# Antibody Fv design against a bacterial DUF5659 domain-containing protein

Target sequence: MRKDVTSLFETSSLPLAGAIICSGISLDSVVKNPDGKSVFIFDRSNNPGLDQVIQDFWKKSLRTEPNAFWEAIRFLKSRIYGG

Starting Fv, numbered sequentially along each chain: VH: QVQLVQSGAEVKKPGSSVKVSCKASGGSVSIGPVSWVRQAPGQGLEWMGWIFSIFGLKNYAQKFQGRVIITADESSNTAYMELNSLKSEDTAVYYCAKDELTDEELFSTDPSPKSQIWGQGTMVTVSS VL: DIVLTQTPLSLPVSLGDQASISCRSSQSPLDLDGFSYIHWYLQKPGQSPKLLIYKVSNRASGVPDRFSGSGSGTDFTLKISRVEAEDLGVYFCSQTINGPTITFGAGTKLELK

Folding the sequences together gives this model.
Amino acid sequence: MRKDVTSLFETSSLPLAGAIICSGISLDSVVKNPDGKSVFIFDRSNNPGLDQVIQDFWKKSLRTEPNAFWEAIRFLKSRIYGG
Amino acid sequence: QVQLVQSGAEVKKPGSSVKVSCKASGGSVSIGPVSWVRQAPGQGLEWMGWIFSIFGLKNYAQKFQGRVIITADESSNTAYMELNSLKSEDTAVYYCAKDELTDEELFSTDPSPKSQIWGQGTMVTVSS
Amino acid sequence: DIVLTQTPLSLPVSLGDQASISCRSSQSPLDLDGFSYIHWYLQKPGQSPKLLIYKVSNRASGVPDRFSGSGSGTDFTLKISRVEAEDLGVYFCSQTINGPTITFGAGTKLELK
């Protein structure tokens, strides 16, 4: 299925991206900006809870299991460094 | 300020292995990539691979895949590069180089180097 | 494979001269599945290499402002506005590819006439 660009959420925040993954939402893709930063892409159209996770994260009400969060961070780092 | 001190020069026979150490002080070997670069006499720089051990990441140049092993030991604050099946063409000075990361940069999504410290180099001579 | 071609391979200068060193990449960073960057290193005689310029134009800590980097596409340049004795040595460009992969140019030796 063709993805609607307006349904995509972008972030270069490792903590936020890790929290999204821990909430059961899969990483869609990784894109690199001209300044060399990696940006993580998530798709709203298949993940209706995404915006709630984002709000809960910023409100500091989101809870995650610590080992799962660390593994999400390691996974995201591996996508940045190719390892 | 971080310093890297490498093990001493080695003379090896073809077919043997060498393991070069790179001890960090003033900072952790696990925080920031540690890269290995060699330079044959009169030649340029050749990247071999790197390790970013706090995240369990490593990568090797395709030319050395299968012959090089890069590791780090947190307890001794030392990175290692082992090169197997040595040939005369492996005669070179071997350098370790470490990216210096702040706590904020550790979780940055920008992998570009901004500050690096290099070891003094280790001459490895392979001759029969 | 990315190939970096440096010109010239040897650059004779007098102290006080302006020096310009070129690095051409066989593949534009913009043509890759992401962005990559050119960096510059100096290796003084008998010493380890030292990072001089990162991400095309940013001076590393402690690098004098007489060093400047520029370029885009496949063509990149390092300039030294007034060469001093401490600047002599071999200059390498490098290109990071998807972060962890690095390639080096063959080097440009900056030396006295």

All structures and effects on binding described here come from computation, and none was measured by experiment.

## CDR-L1, CDR-L3 and CDR-H3

VL F35I + N98D, in CDR-L1 and CDR-L3, leaves predicted affinity about the same. The candidate trades an aromatic ring for a branched side chain and adds a negative charge. Neither it nor the starting Fv docks reliably, so there are no contacts to compare, and the starting Fv remains the template.

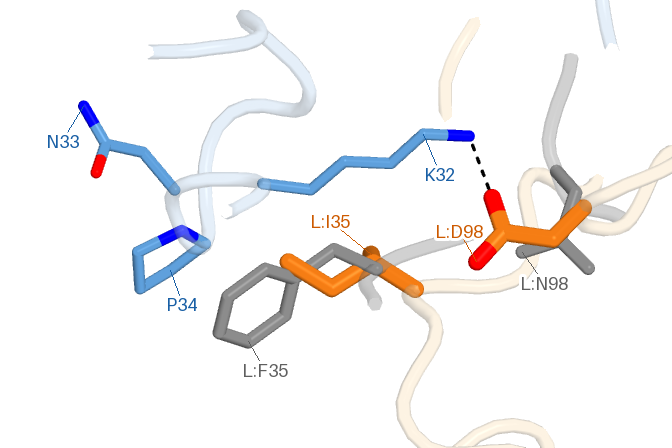
VL F35I + N98D with target Lys32, Asn33 and Pro34, showing old side chains in gray, new ones in orange and target residues in blue. Only one of the repeated predictions is pictured each time, with dashes for its possible hydrogen bonds; only those that persist from model to model count as bonds in the text.

With VH F107W in CDR-H3, predicted affinity rises. The Fv now adopts a well-defined pose, with the tryptophan against target Leu14, Pro15 and Ile73. The larger indole probably covers this nonpolar patch more fully than phenylalanine can. This candidate becomes the template.

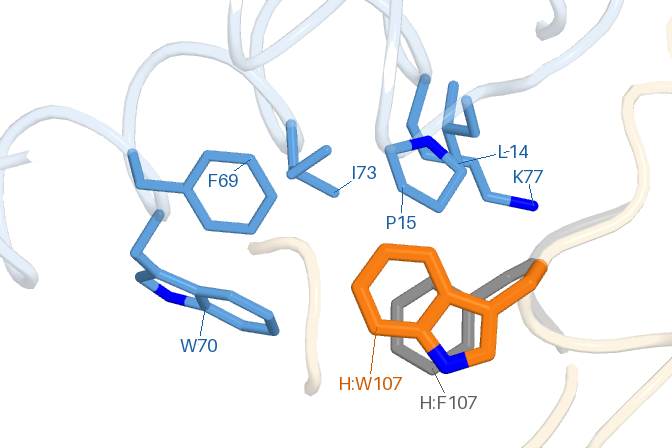
VH F107W with target Leu14, Pro15, Phe69, Trp70, Ile73 and Lys77.

## CDR-H2 and the neighboring loops

VH I54L + VL N98R is predicted to bind about as well as the template. In CDR-H2, leucine rests on target Trp70 just as isoleucine does. VL Asn98 hydrogen-bonds to target Lys32 and lies against Tyr81, whereas the longer arginine reaches the Arg79 backbone and Gly82. The VL Gly34 backbone picks up a hydrogen bond to Lys32, and VL Phe35 shifts from target Asn33 and Pro34 to Gly36. These exchanges appear to cancel, and neither substitution is kept.

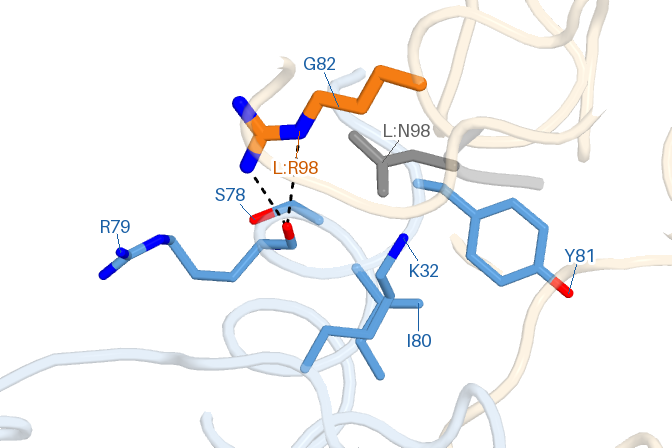
VL N98R with target Lys32, Arg79, Tyr81 and Gly82.

Predicted affinity holds steady for VL I97L + P100T, both in CDR-L3. VL residue 97 loses a faint contact with target Lys32, and threonine only brushes the Tyr81 ring that proline sits against. The hydrogen bond from VL Asn98 to Lys32 also disappears. These contacts seem to contribute little, and the template stays.

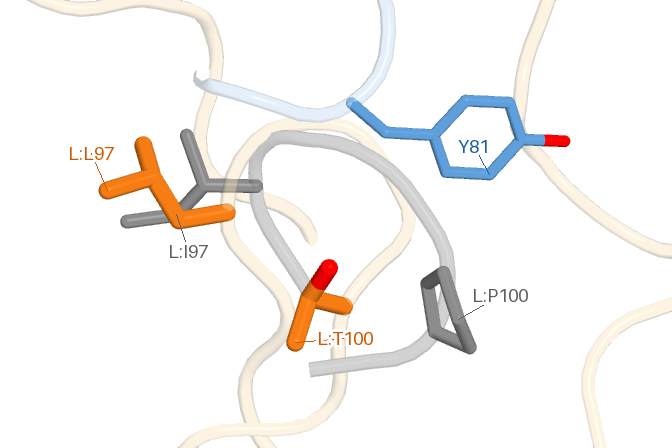
VL I97L + P100T with target Tyr81.

VH F55Q + T109Y makes predicted affinity fall sharply. In the template, VH Phe55 of CDR-H2 lies against target Trp70 and Lys77, and its backbone hydrogen-bonds to Arg74. VH Thr109 of CDR-H3 nestles among target Ser12, Ser38, Phe40 and Ile80, bonding to the Ser38 backbone through both main chain and side chain. The candidate has no reliable pose and is dropped. Glutamine gives up aromatic packing and tyrosine may be too bulky for the threonine's site, so either could be responsible.

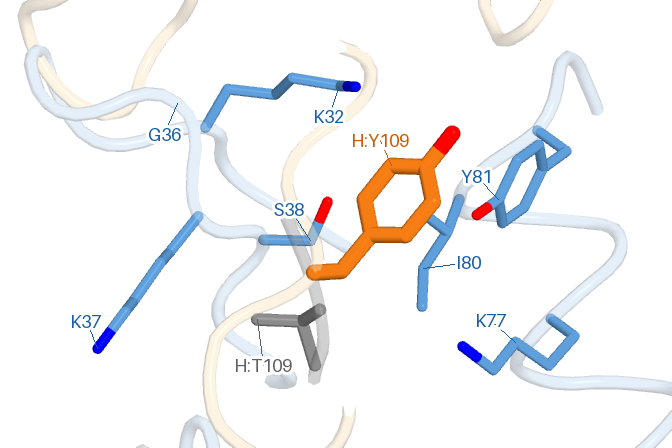
VH T109Y, superposed on the template's pose, with target Gly36, Lys37, Ser38, Lys77, Ile80 and Tyr81.

The candidate carrying VH L57G + VL F35H is predicted to bind far worse. VH Leu57, in CDR-H2, covers Lys77, Ser78 and Tyr81 on a target helix, while VL Phe35 lies along target Lys32, Asn33 and Pro34. Glycine removes one side chain and histidine makes the other more polar, which plausibly weakens both patches. The pose becomes uncertain, and the template is retained.

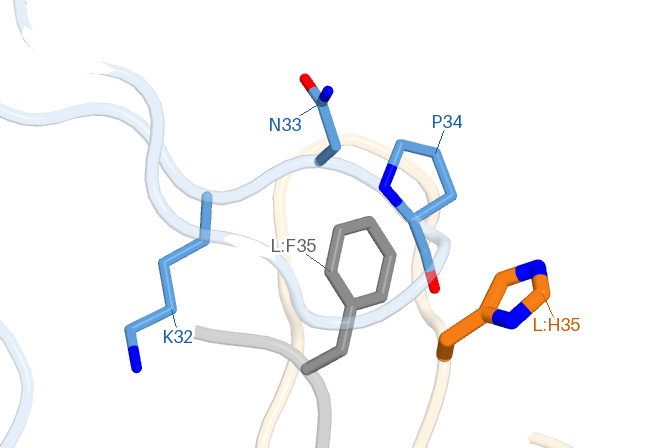
VL F35H, superposed on the template's pose, with target Lys32, Asn33 and Pro34.

## CDR-H3, CDR-L3 and CDR-H1

Predicted affinity falls with VH W107H. The template's tryptophan covers target Leu14, Pro15 and Ile73, but with histidine the Fv no longer docks reliably. Phenylalanine also gives no settled pose, which suggests that an aromatic ring is not enough and that this patch needs the broad face of an indole. VH Trp107 stays.

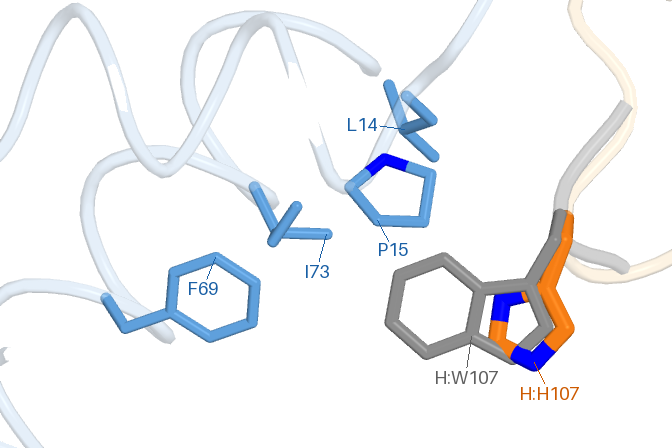
VH W107H with target Leu14, Pro15, Phe69 and Ile73.

VL T101P + I102T, in CDR-L3, is predicted to bind better and becomes the template. Neither position touches the target consistently before or after, so contacts do not explain the gain. Proline restricts the backbone and might help shape the loop, but its effect cannot be separated from the threonine's.

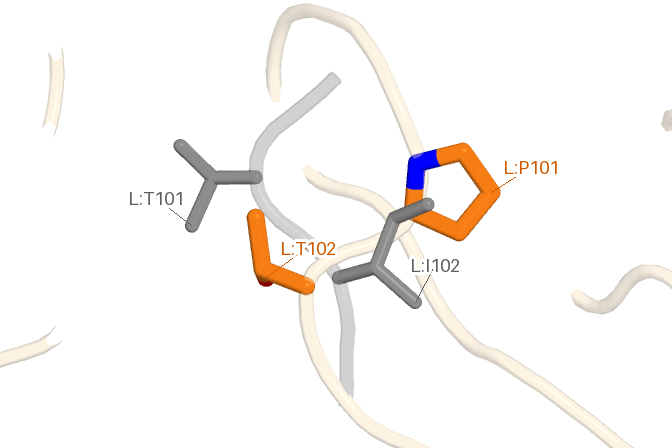
VL T101P + I102T, with the previous binder superposed on the new pose and no target residue near enough to draw.

For VH P33I + D110H, predicted affinity falls a long way. In the template, VH Pro33 of CDR-H1 grazes target Tyr81, and VH Asp110 of CDR-H3 lies against target Gly36 and Lys37. The candidate lacks a dependable pose and is set aside. Losing the proline could alter CDR-H1, while histidine removes a negative charge beside a lysine and adds bulk.

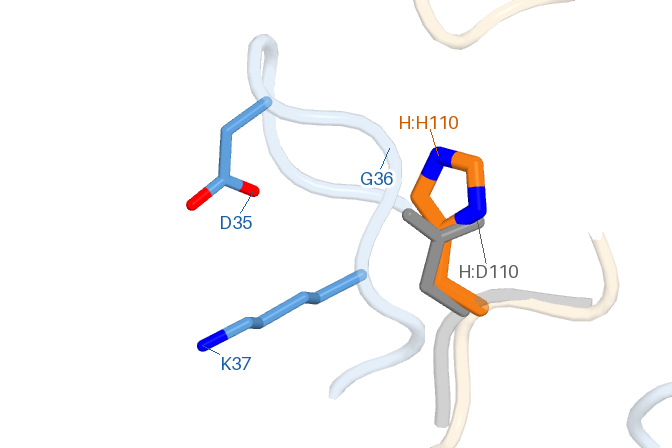
VH D110H with target Asp35, Gly36 and Lys37.

## The light-chain loops and their heavy-chain partners

VH I54L + VL Y37M raises predicted affinity and is carried forward. VH Leu54 keeps the contact with target Trp70. In CDR-L1, VL Tyr37 hydrogen-bonds to the backbone of target Pro34 and Gly36, whereas methionine only skims Pro34, Asp35 and Gly36. VH Thr109 also loses contact with target Leu14, and VH Asp110 with Gly36. With nothing gained, the contacts do not account for the result. VH I54L earlier belonged to a neutral pair, which hints at the methionine, but neither is tested alone.

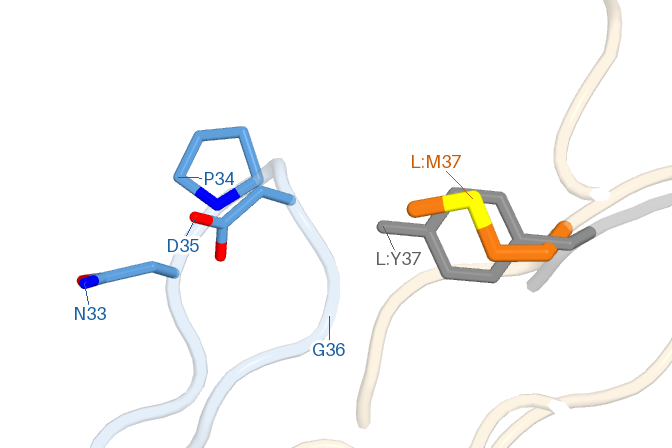
VL Y37M with target Asn33, Pro34, Asp35 and Gly36.

VH L101Q + VL P101L, in CDR-H3 and CDR-L3, is predicted to bind much worse. Neither original residue has a stable contact with the target, nor does the new VL leucine. The glutamine gains a hydrogen bond to target Tyr81, and the VH Thr109 backbone gains one to Ser38, so the contacts point the opposite way from the outcome. The cost may lie in loop shape or internal packing. The template is unchanged.

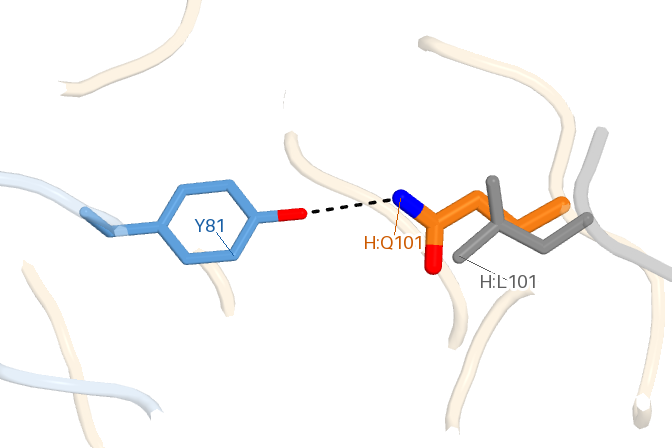
VH L101Q with target Tyr81.

A steep fall in predicted affinity follows VH D110S + VL G99V, which is discarded. Serine still sits against target Lys37 but lacks the complementary charge. In CDR-L3, valine presses on target Tyr81, which glycine hardly reaches, yet it may strain a backbone suited to glycine. VH Thr109 regains contact with target Leu14. VL Asn98 loses its bond to Lys32, although the same loss carried no evident cost earlier.

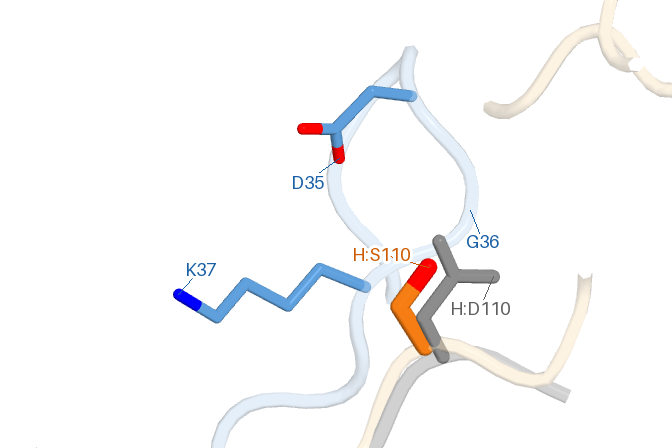
VH D110S with target Asp35, Gly36 and Lys37.

## The heavy chain at target Trp70 and Arg74

Predicted affinity rises with VH E105D + L106F in CDR-H3, making this the template. Aspartate, like glutamate, only grazes target Lys77. Phenylalanine keeps the leucine's backbone hydrogen bond to Lys77 and adds packing against target Trp70. VH Asp110 regains contact with target Gly36, while the VH Ser108 backbone loses its bond to Lys77. The new aromatic contact is the likeliest source of the gain, though it is not isolated.

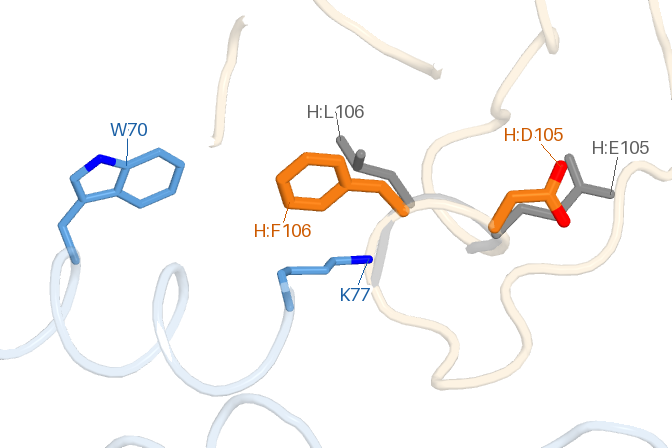
VH E105D + L106F with target Trp70 and Lys77.

VH L54Y + VL L30F is predicted to bind worse and is not kept. Tyrosine contacts target Trp70 as leucine does, and VL residue 30 in CDR-L1 has no lasting target contact in either form. The backbones of VH Ser108 and Thr109 even gain hydrogen bonds to target Lys77 and Ser38, respectively. The contacts leave the loss unexplained, although either larger ring might crowd its own loop.

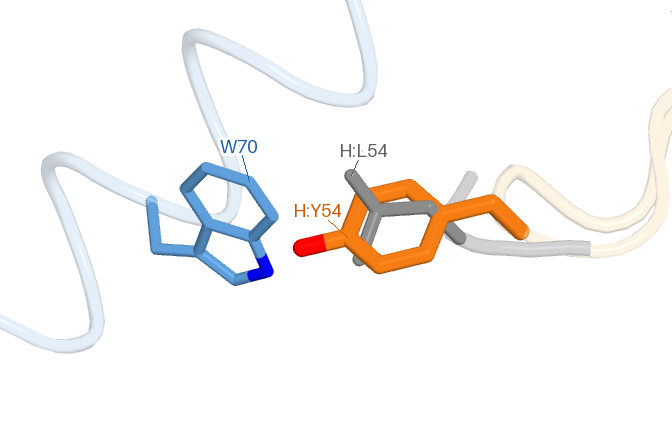
VH L54Y with target Trp70.

With VH G56D + L101M, the Fv is predicted to bind better, and both substitutions are kept. In CDR-H2, glycine makes no steady contact, whereas aspartate forms a salt bridge with target Arg74. Methionine stays nonpolar like the leucine it replaces and lightly touches target Lys77 and Tyr81. The charge pair is the more obvious explanation, but both may contribute.

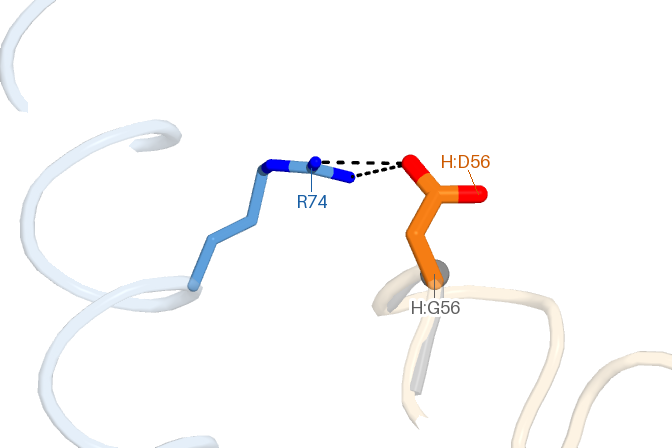
VH G56D with target Arg74.

## The resulting interface

The best design carries VH I54L + G56D + L101M + E105D + L106F + F107W and VL Y37M + T101P + I102T. It has a well-defined modelled interface and is predicted to bind far better than the starting Fv.

Its sequence: VH: QVQLVQSGAEVKKPGSSVKVSCKASGGSVSIGPVSWVRQAPGQGLEWMGWIFSLFDLKNYAQKFQGRVIITADESSNTAYMELNSLKSEDTAVYYCAKDEMTDEDFWSTDPSPKSQIWGQGTMVTVSS VL: DIVLTQTPLSLPVSLGDQASISCRSSQSPLDLDGFSMIHWYLQKPGQSPKLLIYKVSNRASGVPDRFSGSGSGTDFTLKISRVEAEDLGVYFCSQTINGPPTTFGAGTKLELK

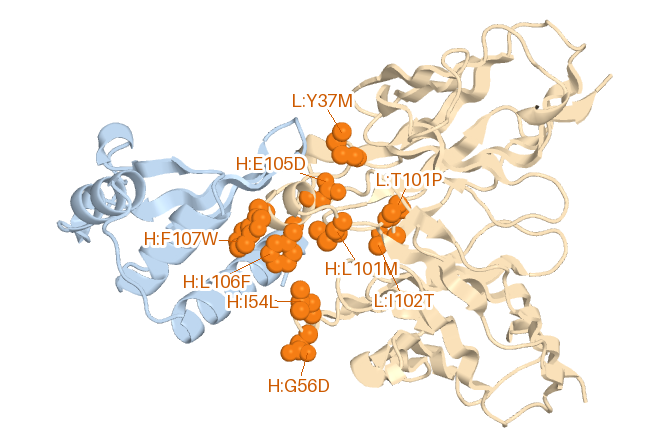
The complete complex, with the target in pale blue, the Fv in pale orange and side chains that differ from the start as orange spheres.

The predictions favor a mostly nonpolar interface led by the heavy chain. The clearest preference is for tryptophan at VH 107, over target Leu14, Pro15 and Ile73. Target Trp70 takes VH Leu54, Phe55 and Phe106, while Tyr81 is surrounded by VH Pro33, Trp50, Phe52, Leu57 and Pro111, along with VL Asn98.

Polar partners complete the site. The favored arrangement has aspartate at VH 56 paired with target Arg74, a compact threonine at VH 109 bonded to the Ser38 backbone, and aspartate at VH 110 beside Lys37. VL Phe35 covers target Lys32 and Pro34, and VL Lys55 bonds to the Asp35 backbone.

The predictions disfavor smaller rings at VH 107. On the weaker evidence of paired substitutions, they also argue against stripping nonpolar side chains from VH 55, 57 or 101 or VL 35, enlarging VH 54 or 109, removing the charge at VH 110, and replacing VH Pro33, VL Gly99 or VL Pro101. Extra contacts alone do not ensure higher predicted affinity, especially when they come at the expense of a proline or glycine that may shape a loop.